# Mutations in a minibinder against Staphylococcus single-stranded DNA-binding protein

The target was single-stranded DNA-binding protein from Staphylococcus.

Target sequence: MINKVIYSGRIATDLKLRKSKNDKSYVFFNIAVPRQFDNDRTDFINCVVWGKQAESLVNYQSKGNLIILEGSTETYKKDNINMSRCLVEKIIFLENKKDYVAEDDINDEFISADDLPF

Starting binder sequence: GRPRLVNVGSLSDVVAGPRTDEEVRERFSALLREMEAELRRSGRGSPRILREARRIFERAVEAALRELRRRQAQ

Structure prediction before any mutation:
Amino acid sequence: MINKVIYSGRIATDLKLRKSKNDKSYVFFNIAVPRQFDNDRTDFINCVVWGKQAESLVNYQSKGNLIILEGSTETYKKDNINMSRCLVEKIIFLENKKDYVAEDDINDEFISADDLPF
Amino acid sequence: GRPRLVNVGSLSDVVAGPRTDEEVRERFSALLREMEAELRRSGRGSPRILREARRIFERAVEAALRELRRRQAQ
Repeated sequence: MINKVIYSGRIATDLKLRKSKNDKSYVFFNIAVPRQFDNDRTDFINCVVWGKQAESLVNYQSKGNLIILEGSTETYKKDNINMSRCLVEKIIFLENKKDYVAEDDINDEFISADDLPF
Repeated sequence: GRPRLVNVGSLSDVVAGPRTDEEVRERFSALLREMEAELRRSGRGSPRILREARRIFERAVEAALRELRRRQAQ
């Protein structure tokens, strides 16, 4: 059985470091992934990253930064609805935090939660 | 415009097509070459980034080949 995904795209949400009840660091975020064969569509993938990589993500990256990640799909329930997210296993940072500048006034390219079909 | 990197998605979907080890390897080699070209074109093709991207694709090939062998053993 294989459960592995590889995505590249831009971080689509603000990054906030959180702590679990077991005192483990984590970050939930979305990655905006353009479809390679359908240029009019972008997928927004729910992701979670744990531990040192979560801390590094918040320290060295922000919304709009380009990354490559490898992970697996995991499922969970929210209000009795089956949901899924990407459990991140490896991230490559392609930009420095300071390199992503000056798209605040034109960032329609990053779909917000209000633009999601659900 | 903005750089558009190669995206694989779920490996279960990718291996549904290829039937031999060589087909799997060629598919991922083509994806890796495309990724490397875009990384270089966008100015992000440092030796470290290229090495890390290559390792991700190598792990993906290994996982895909294990799945293919599992199907053949059934």

All structures and effects on binding were computed rather than measured.

## Design 1

Histidine in place of binder Leu5, with methionine in place of Ala63, was predicted to hurt binding. Loop residue Leu5 had rested against target Ser8 and Leu66, and Ala63, in helix 3, against target Ile2. Polar histidine may have suited Leu66 poorly, but the variant could not be placed reliably. The starting sequence remained the working design.

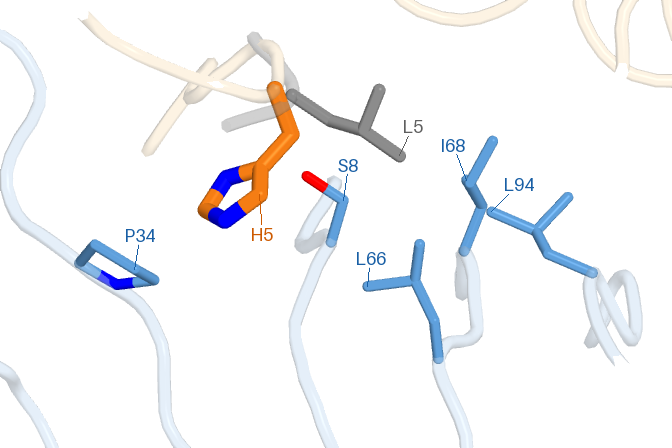
Histidine (orange) in place of Leu5 (gray), overlaid on the earlier pose, with target Ser8, Leu66 and Ile68 (blue). Only one of the repeated predictions is pictured each time, with dashes for its possible hydrogen bonds; the description keeps to bonds found in a majority of the models.

## Design 2

With proline in place of Val6 and valine in place of both Ile49 and Ala53, predicted binding improved greatly. In helix 3, Val53 packed against target Ile92, which alanine had only grazed, while Val49 kept Ile92 but lost target Leu94. Pro6 retained the backbone hydrogen bond to target Ser8. Fuller hydrophobic packing or a stiffer loop could explain the gain, though neither was isolated. All three mutations were carried forward.

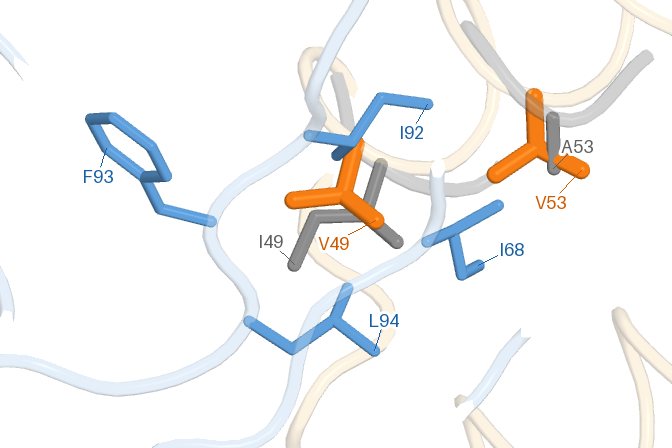
Valines in place of Ile49 and Ala53, with target Ile92 and Leu94.

## Design 3

For aspartate in place of Gly9, glycine in place of Val15 and methionine in place of Arg44, the model indicated severely impaired binding. No reliable complex emerged. Gly9 had shared a backbone hydrogen bond with target Ile6, Val15 had brushed target Ile2, and Arg44 had formed a salt bridge with target Glu95. Crowding the backbone pairing, loosening helix 1 or removing the charge could each have contributed.

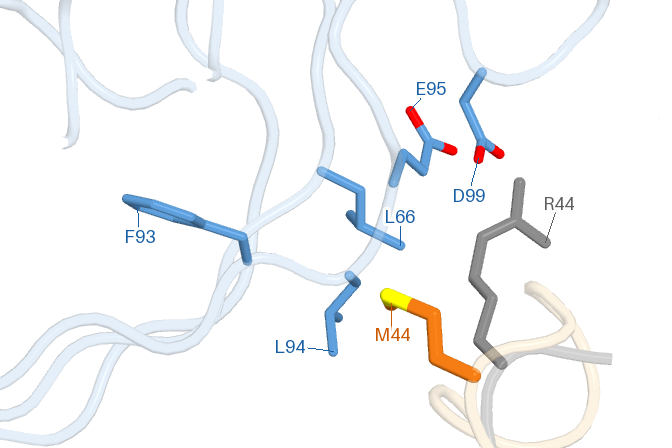
Methionine in place of Arg44, overlaid on the earlier pose, with target Leu66, Leu94 and Glu95.

## Design 4

Serine in place of both Arg4 and Arg41, with leucine in place of Met35, was predicted to hurt binding badly. Neither arginine had held a steady contact in the working design, whereas Met35, in helix 2, lay against target Ile68. Branched leucine may have fitted there less well than flexible methionine, although the variant's placement was uncertain.

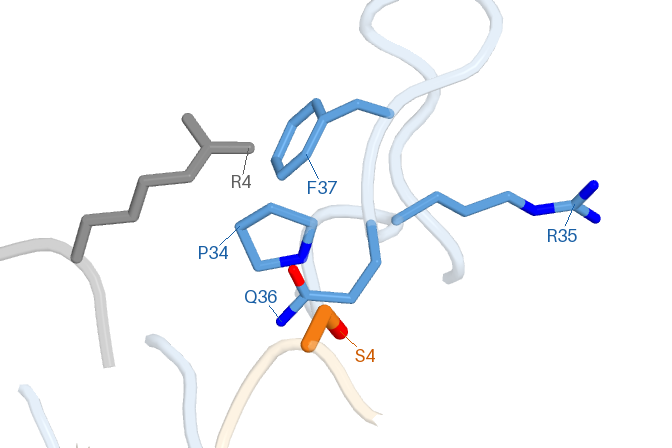
Serine in place of Arg4, overlaid on the earlier pose, with target Pro34, Arg35 and Gln36.

## Design 5

With leucine in place of Val8, alanine in place of Leu11 and isoleucine in place of Val53, modelled binding deteriorated sharply. Leu11, in helix 1, had covered target Ile2, Lys4 and Ile6, while Val8 and Val53 met target Ile6 and Ile92, respectively. No dependable pose remained despite all three staying nonpolar, suggesting that size mattered at one or more of these sites.

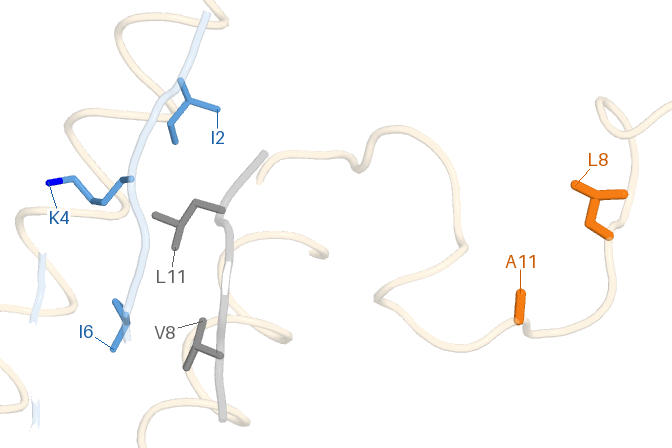
Alanine in place of Leu11 and leucine in place of Val8, overlaid on the earlier pose, with target Ile2, Lys4 and Ile6.

## Design 6

For proline in place of Arg2, phenylalanine in place of Leu5 and glutamine in place of Val14, the prediction was greatly impaired binding. Arg2 had sat near like-charged target Arg10, and Val14 had lacked a stable contact. Leu5 had nestled against target Ser8, Leu66 and Ile68, where a ring may have fitted poorly, though no trustworthy pose was available to check this.

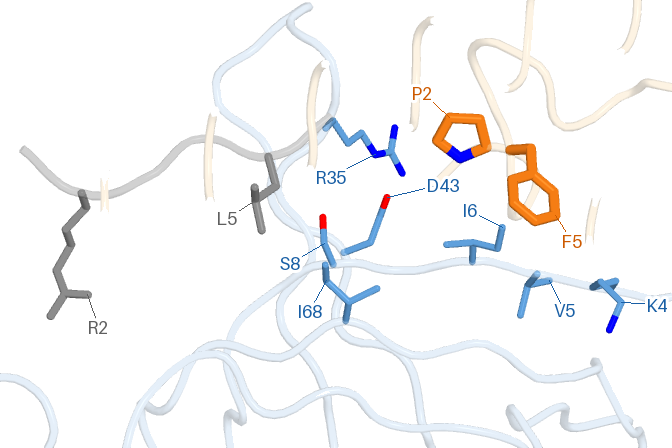
Phenylalanine in place of Leu5 and proline in place of Arg2, overlaid on the earlier pose, with target Ile6, Ser8 and Ile68.

## Design 7

Leucine in place of Ala63, with histidine in place of Leu68, was predicted to help binding. Alanine had only skimmed target Ile2 and Lys4, whereas leucine packed against Lys4, whose long side chain offers nonpolar surface. Binder position 68 made no lasting contact before or after, so Leu63 was the likelier, though unproven, contributor. Both mutations entered the working design.

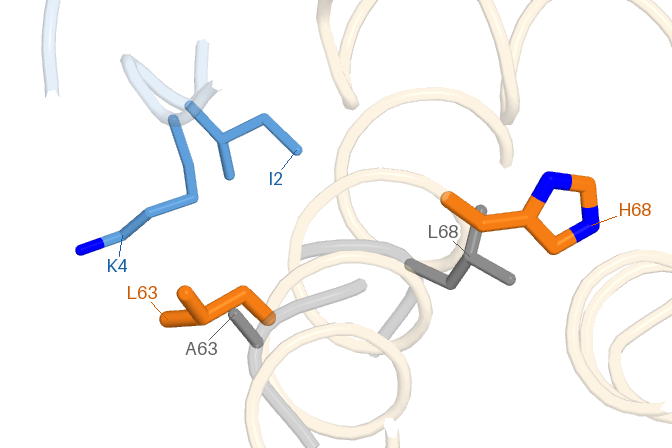
Leucine in place of Ala63 and histidine in place of Leu68, with target Ile2 and Lys4.

## Design 8

With glutamine in place of both Arg4 and Met35, and methionine in place of Arg59, computed binding deteriorated greatly. The arginines had only brushed target Asn39 and Glu70, respectively, while Met35 had packed against target Ile68. A polar amide may have suited that hydrophobic contact poorly, but the binder could not be positioned with confidence.

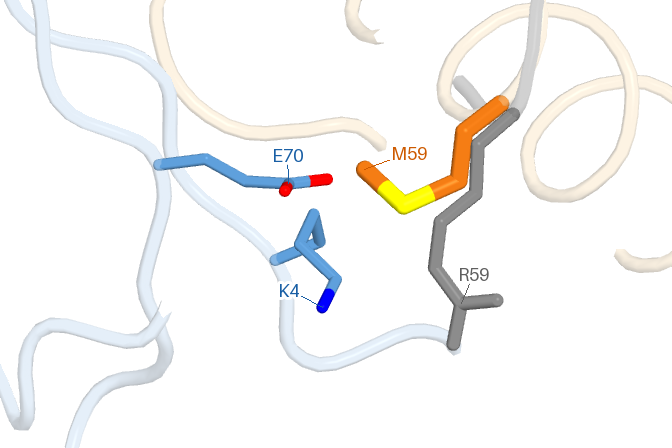
Methionine in place of Arg59, overlaid on the earlier pose, with target Lys4 and Glu70.

## Design 9

For methionine in place of both Arg44 and Arg71, with phenylalanine in place of Ser46, the model indicated strongly impaired binding. Met44 preserved the loop's packing against target Leu66, Leu94 and Glu95 but lost the Glu95 salt bridge, a plausible cause. Phe46 gave up faint contacts with target Ala113 and Asp114, and binder position 71 stayed unengaged. Elsewhere, binder Arg48 lost its hydrogen bond to the backbone of target Phe118, and binder Leu63 its packing against target Lys4.

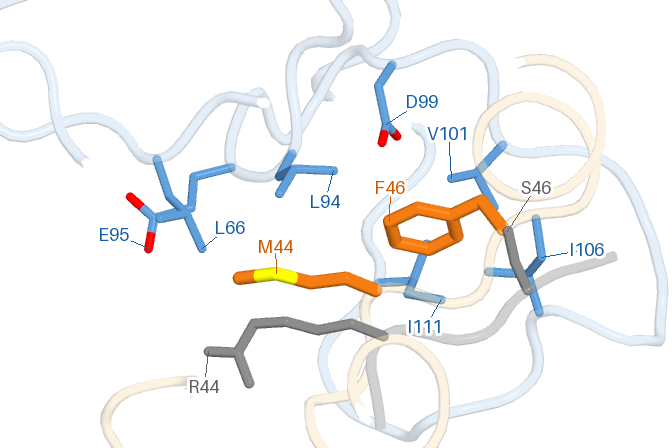
Methionine in place of Arg44 and phenylalanine in place of Ser46, with target Leu66, Leu94 and Glu95.

## Design 10

Alanine in place of Ser12, serine in place of Pro18 and aspartate in place of Glu58 were together predicted to help binding. The contacts did not explain why. Ser12 had grazed target Met1 and Ile2, Ala12 grazed only Ile2, and the other two positions stayed unengaged. Binder Arg48 lost hydrogen bonds to the backbone of target Leu116 and Phe118, suggesting that these were dispensable. All three mutations were kept.

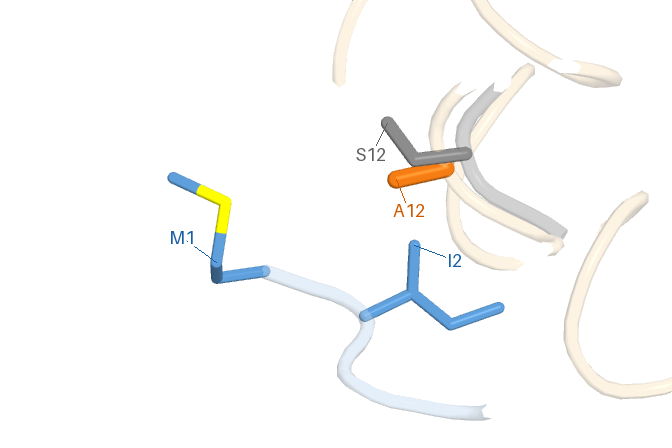
Alanine in place of Ser12, with target Met1 and Ile2.

## Design 11

With arginine in place of Glu34 and aspartate in place of Glu67, predicted binding remained comparable. Either charge at binder position 34 only brushed target Gln36. Asp67 kept the packing against target Met1 and Ile2 and hydrogen-bonded to both backbones rather than Met1 alone, so the shorter acid appeared adequate. Binder Leu11 gained contact with target Val5. Neither mutation was adopted.

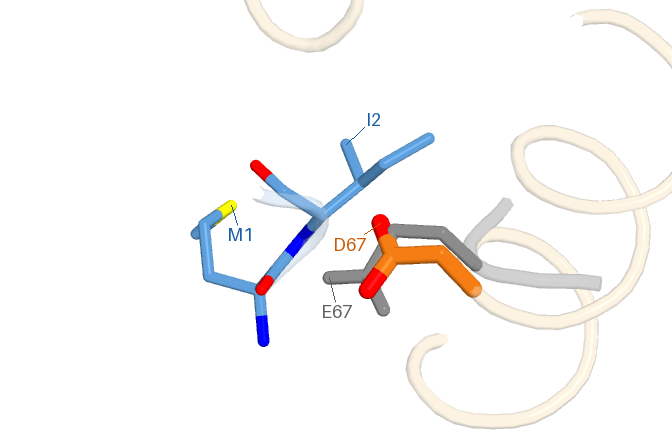
Aspartate in place of Glu67, with target Met1 and Ile2.

## Design 12

For aspartate in place of Arg2, glutamine in place of Leu11 and tyrosine in place of Arg59, the prediction was severely impaired binding. No credible pose was found. Arg2 had lain near target Arg10, and Arg59 had scarcely reached target Glu70. Leu11 had paired backbones with target Lys4 and covered target Ile2 and Ile6, so polar glutamine at this hydrophobic site was the leading suspect.

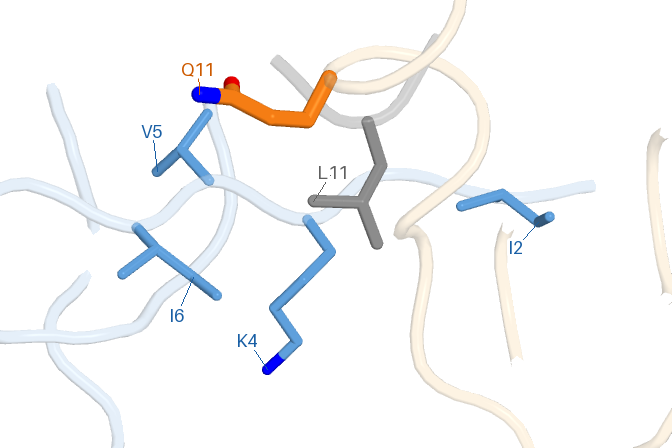
Glutamine in place of Leu11, with target Ile2, Lys4 and Ile6.

## Design 13

Glutamate in place of Arg48, with lysine in place of Arg59, was predicted to be neutral for binding. These helix 3 positions lost marginal contacts with target Phe93 and Glu70, respectively, which had apparently contributed little. The working design was unchanged.

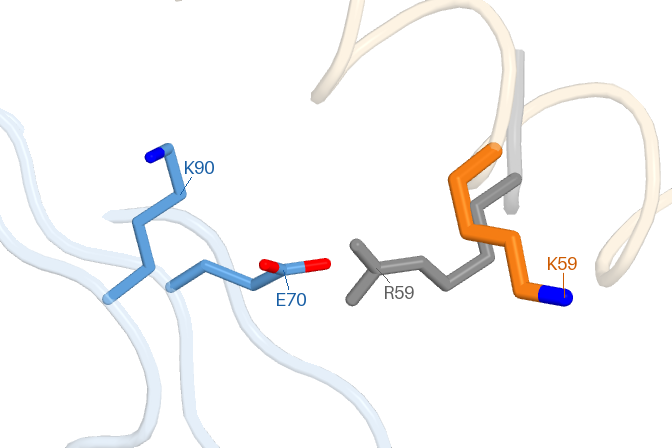
Lysine in place of Arg59, with target Glu70 and Lys90.

## Design 14

With alanine in place of both Gly9 and Leu63, and glutamine in place of Leu39, modelled binding deteriorated steeply. The variant had no reliable placement. Leu39 and Leu63 had packed against target Leu94 and Lys4, respectively, and their replacements offered less nonpolar surface. A side chain at binder position 9 may also have disturbed backbone pairing with target Ile6.

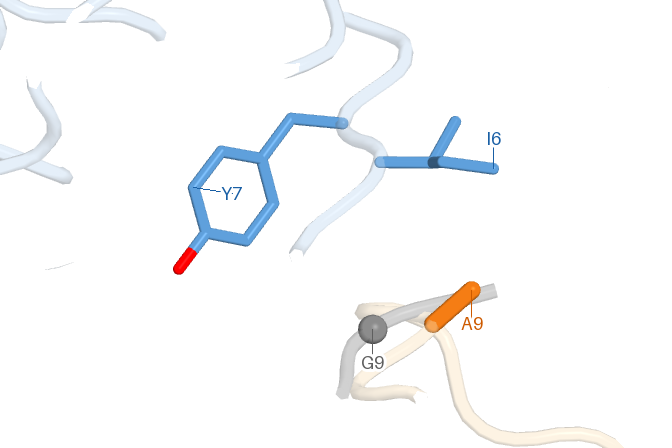
Alanine in place of Gly9, with target Ile6 and Tyr7.

## Design 15

For glutamine in place of Pro3, tryptophan in place of Arg4 and lysine in place of Arg59, the model indicated impaired binding. Trp4 packed against target Pro34 and Gln36, which arginine had only skimmed, and binder Arg44 gained contact with target Leu66. However, Gln3 lost proline's packing against Leu66, and Lys59 lay near like-charged target Lys4 instead of brushing target Glu70. Since Lys59 was tolerated in design 13, the loop mutations seemed the likelier cause.

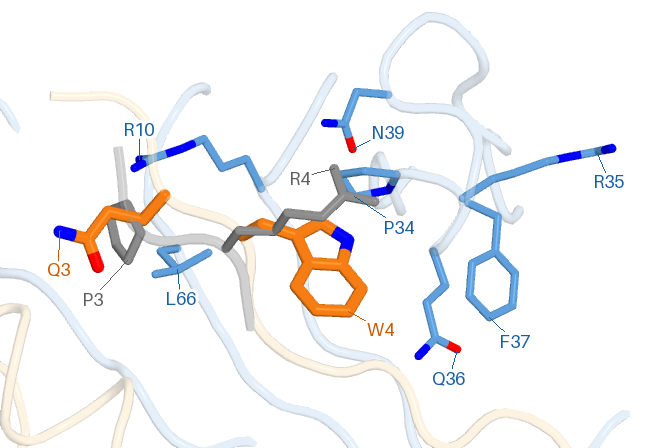
Tryptophan in place of Arg4 and glutamine in place of Pro3, with target Pro34, Gln36 and Leu66.

## Design 16

Tyrosine in place of Arg48, with lysine in place of both Glu52 and Glu67, was predicted to hurt binding. Tyr48 traded a faint contact with target Phe93 for packing against target Pro117, and Lys52 stayed against target Ile92. Lys67 still met target Met1 and Ile2 but lost the hydrogen bond to the Met1 backbone. Unlike either acid tried there, lysine's side chain cannot accept a hydrogen bond, which may explain the decline.

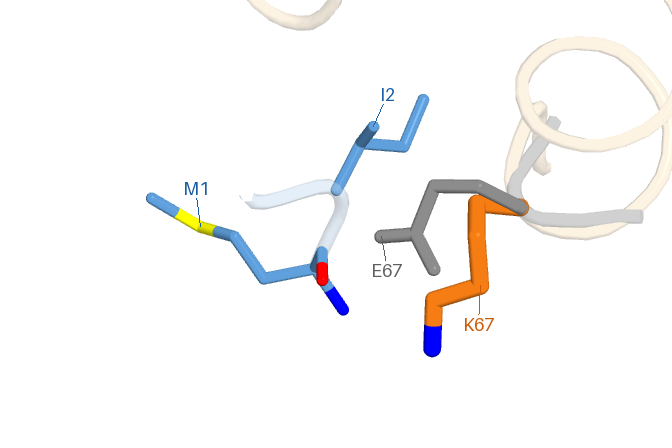
Lysine in place of Glu67, with target Met1 and Ile2.

## Design 17

With arginine in place of Leu39, isoleucine in place of Val49 and phenylalanine in place of Ile56, computed binding deteriorated greatly. Leu39 had contacted target Leu94; Val49, target Ile92 and Leu94; and Ile56, target Ile6, Glu70, Lys90 and Ile92. Three larger side chains, one charged, may have overcrowded this mostly hydrophobic patch, though the new pose was too uncertain to tell.

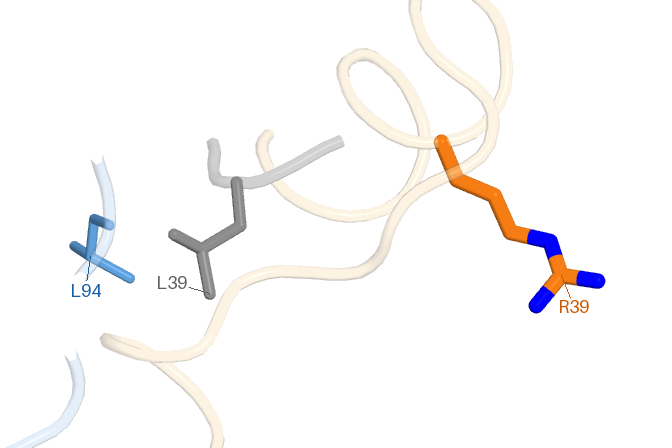
Arginine in place of Leu39, overlaid on the earlier pose, with target Leu94.

## The best design and what the predictions favored

Design 10, which also carried the mutations of designs 2 and 7, was the best overall, with a confidently modelled interface and far better predicted binding than the start.

Final binder sequence: GRPRLPNVGSLADVVAGSRTDEEVRERFSALLREMEAELRRSGRGSPRVLREVRRIFDRAVELALREHRRRQAQ

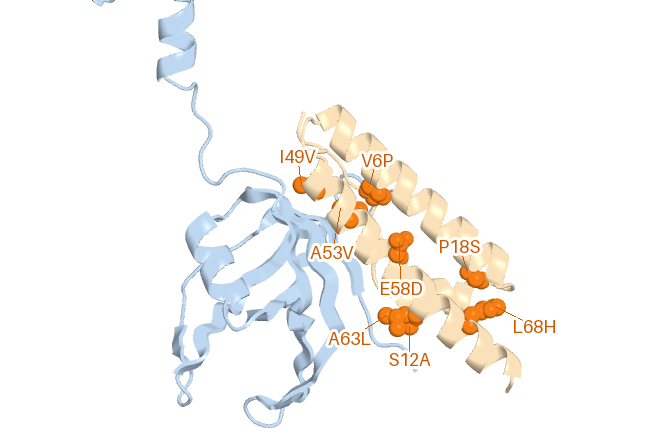
The final complex, with the target pale blue, the binder pale orange and side chains differing from the start as orange spheres.

Because mutations always came in groups, preferences at single positions remained inferences. The predictions favored backbone pairing of binder Gly9 and Leu11 with target Ile6 and Lys4, flanked by closely fitting nonpolar side chains. Binder Pro3, Leu5 and Met35 together covered target Leu66 and Ile68, while binder Val8 and Leu11 covered target Ile6. Binder Leu39, Val49, Val53 and Ile56 engaged the patch around target Ile92 and Leu94, and binder Leu63 reached target Lys4.

Among polar groups, the predictions favored arginine at binder position 44, opposite target Glu95, and an acid at position 67, beside the target's N-terminal backbone. Binder positions 34, 48 and 59 tolerated some change. The changes to avoid in the binder, judging by the predictions, were rings at position 5, a side chain at 9, small or polar residues at 11, replacement of Met35, polar residues at 39, loss of charge at 44, lysine at 67, and further bulk against target Ile92 and Leu94.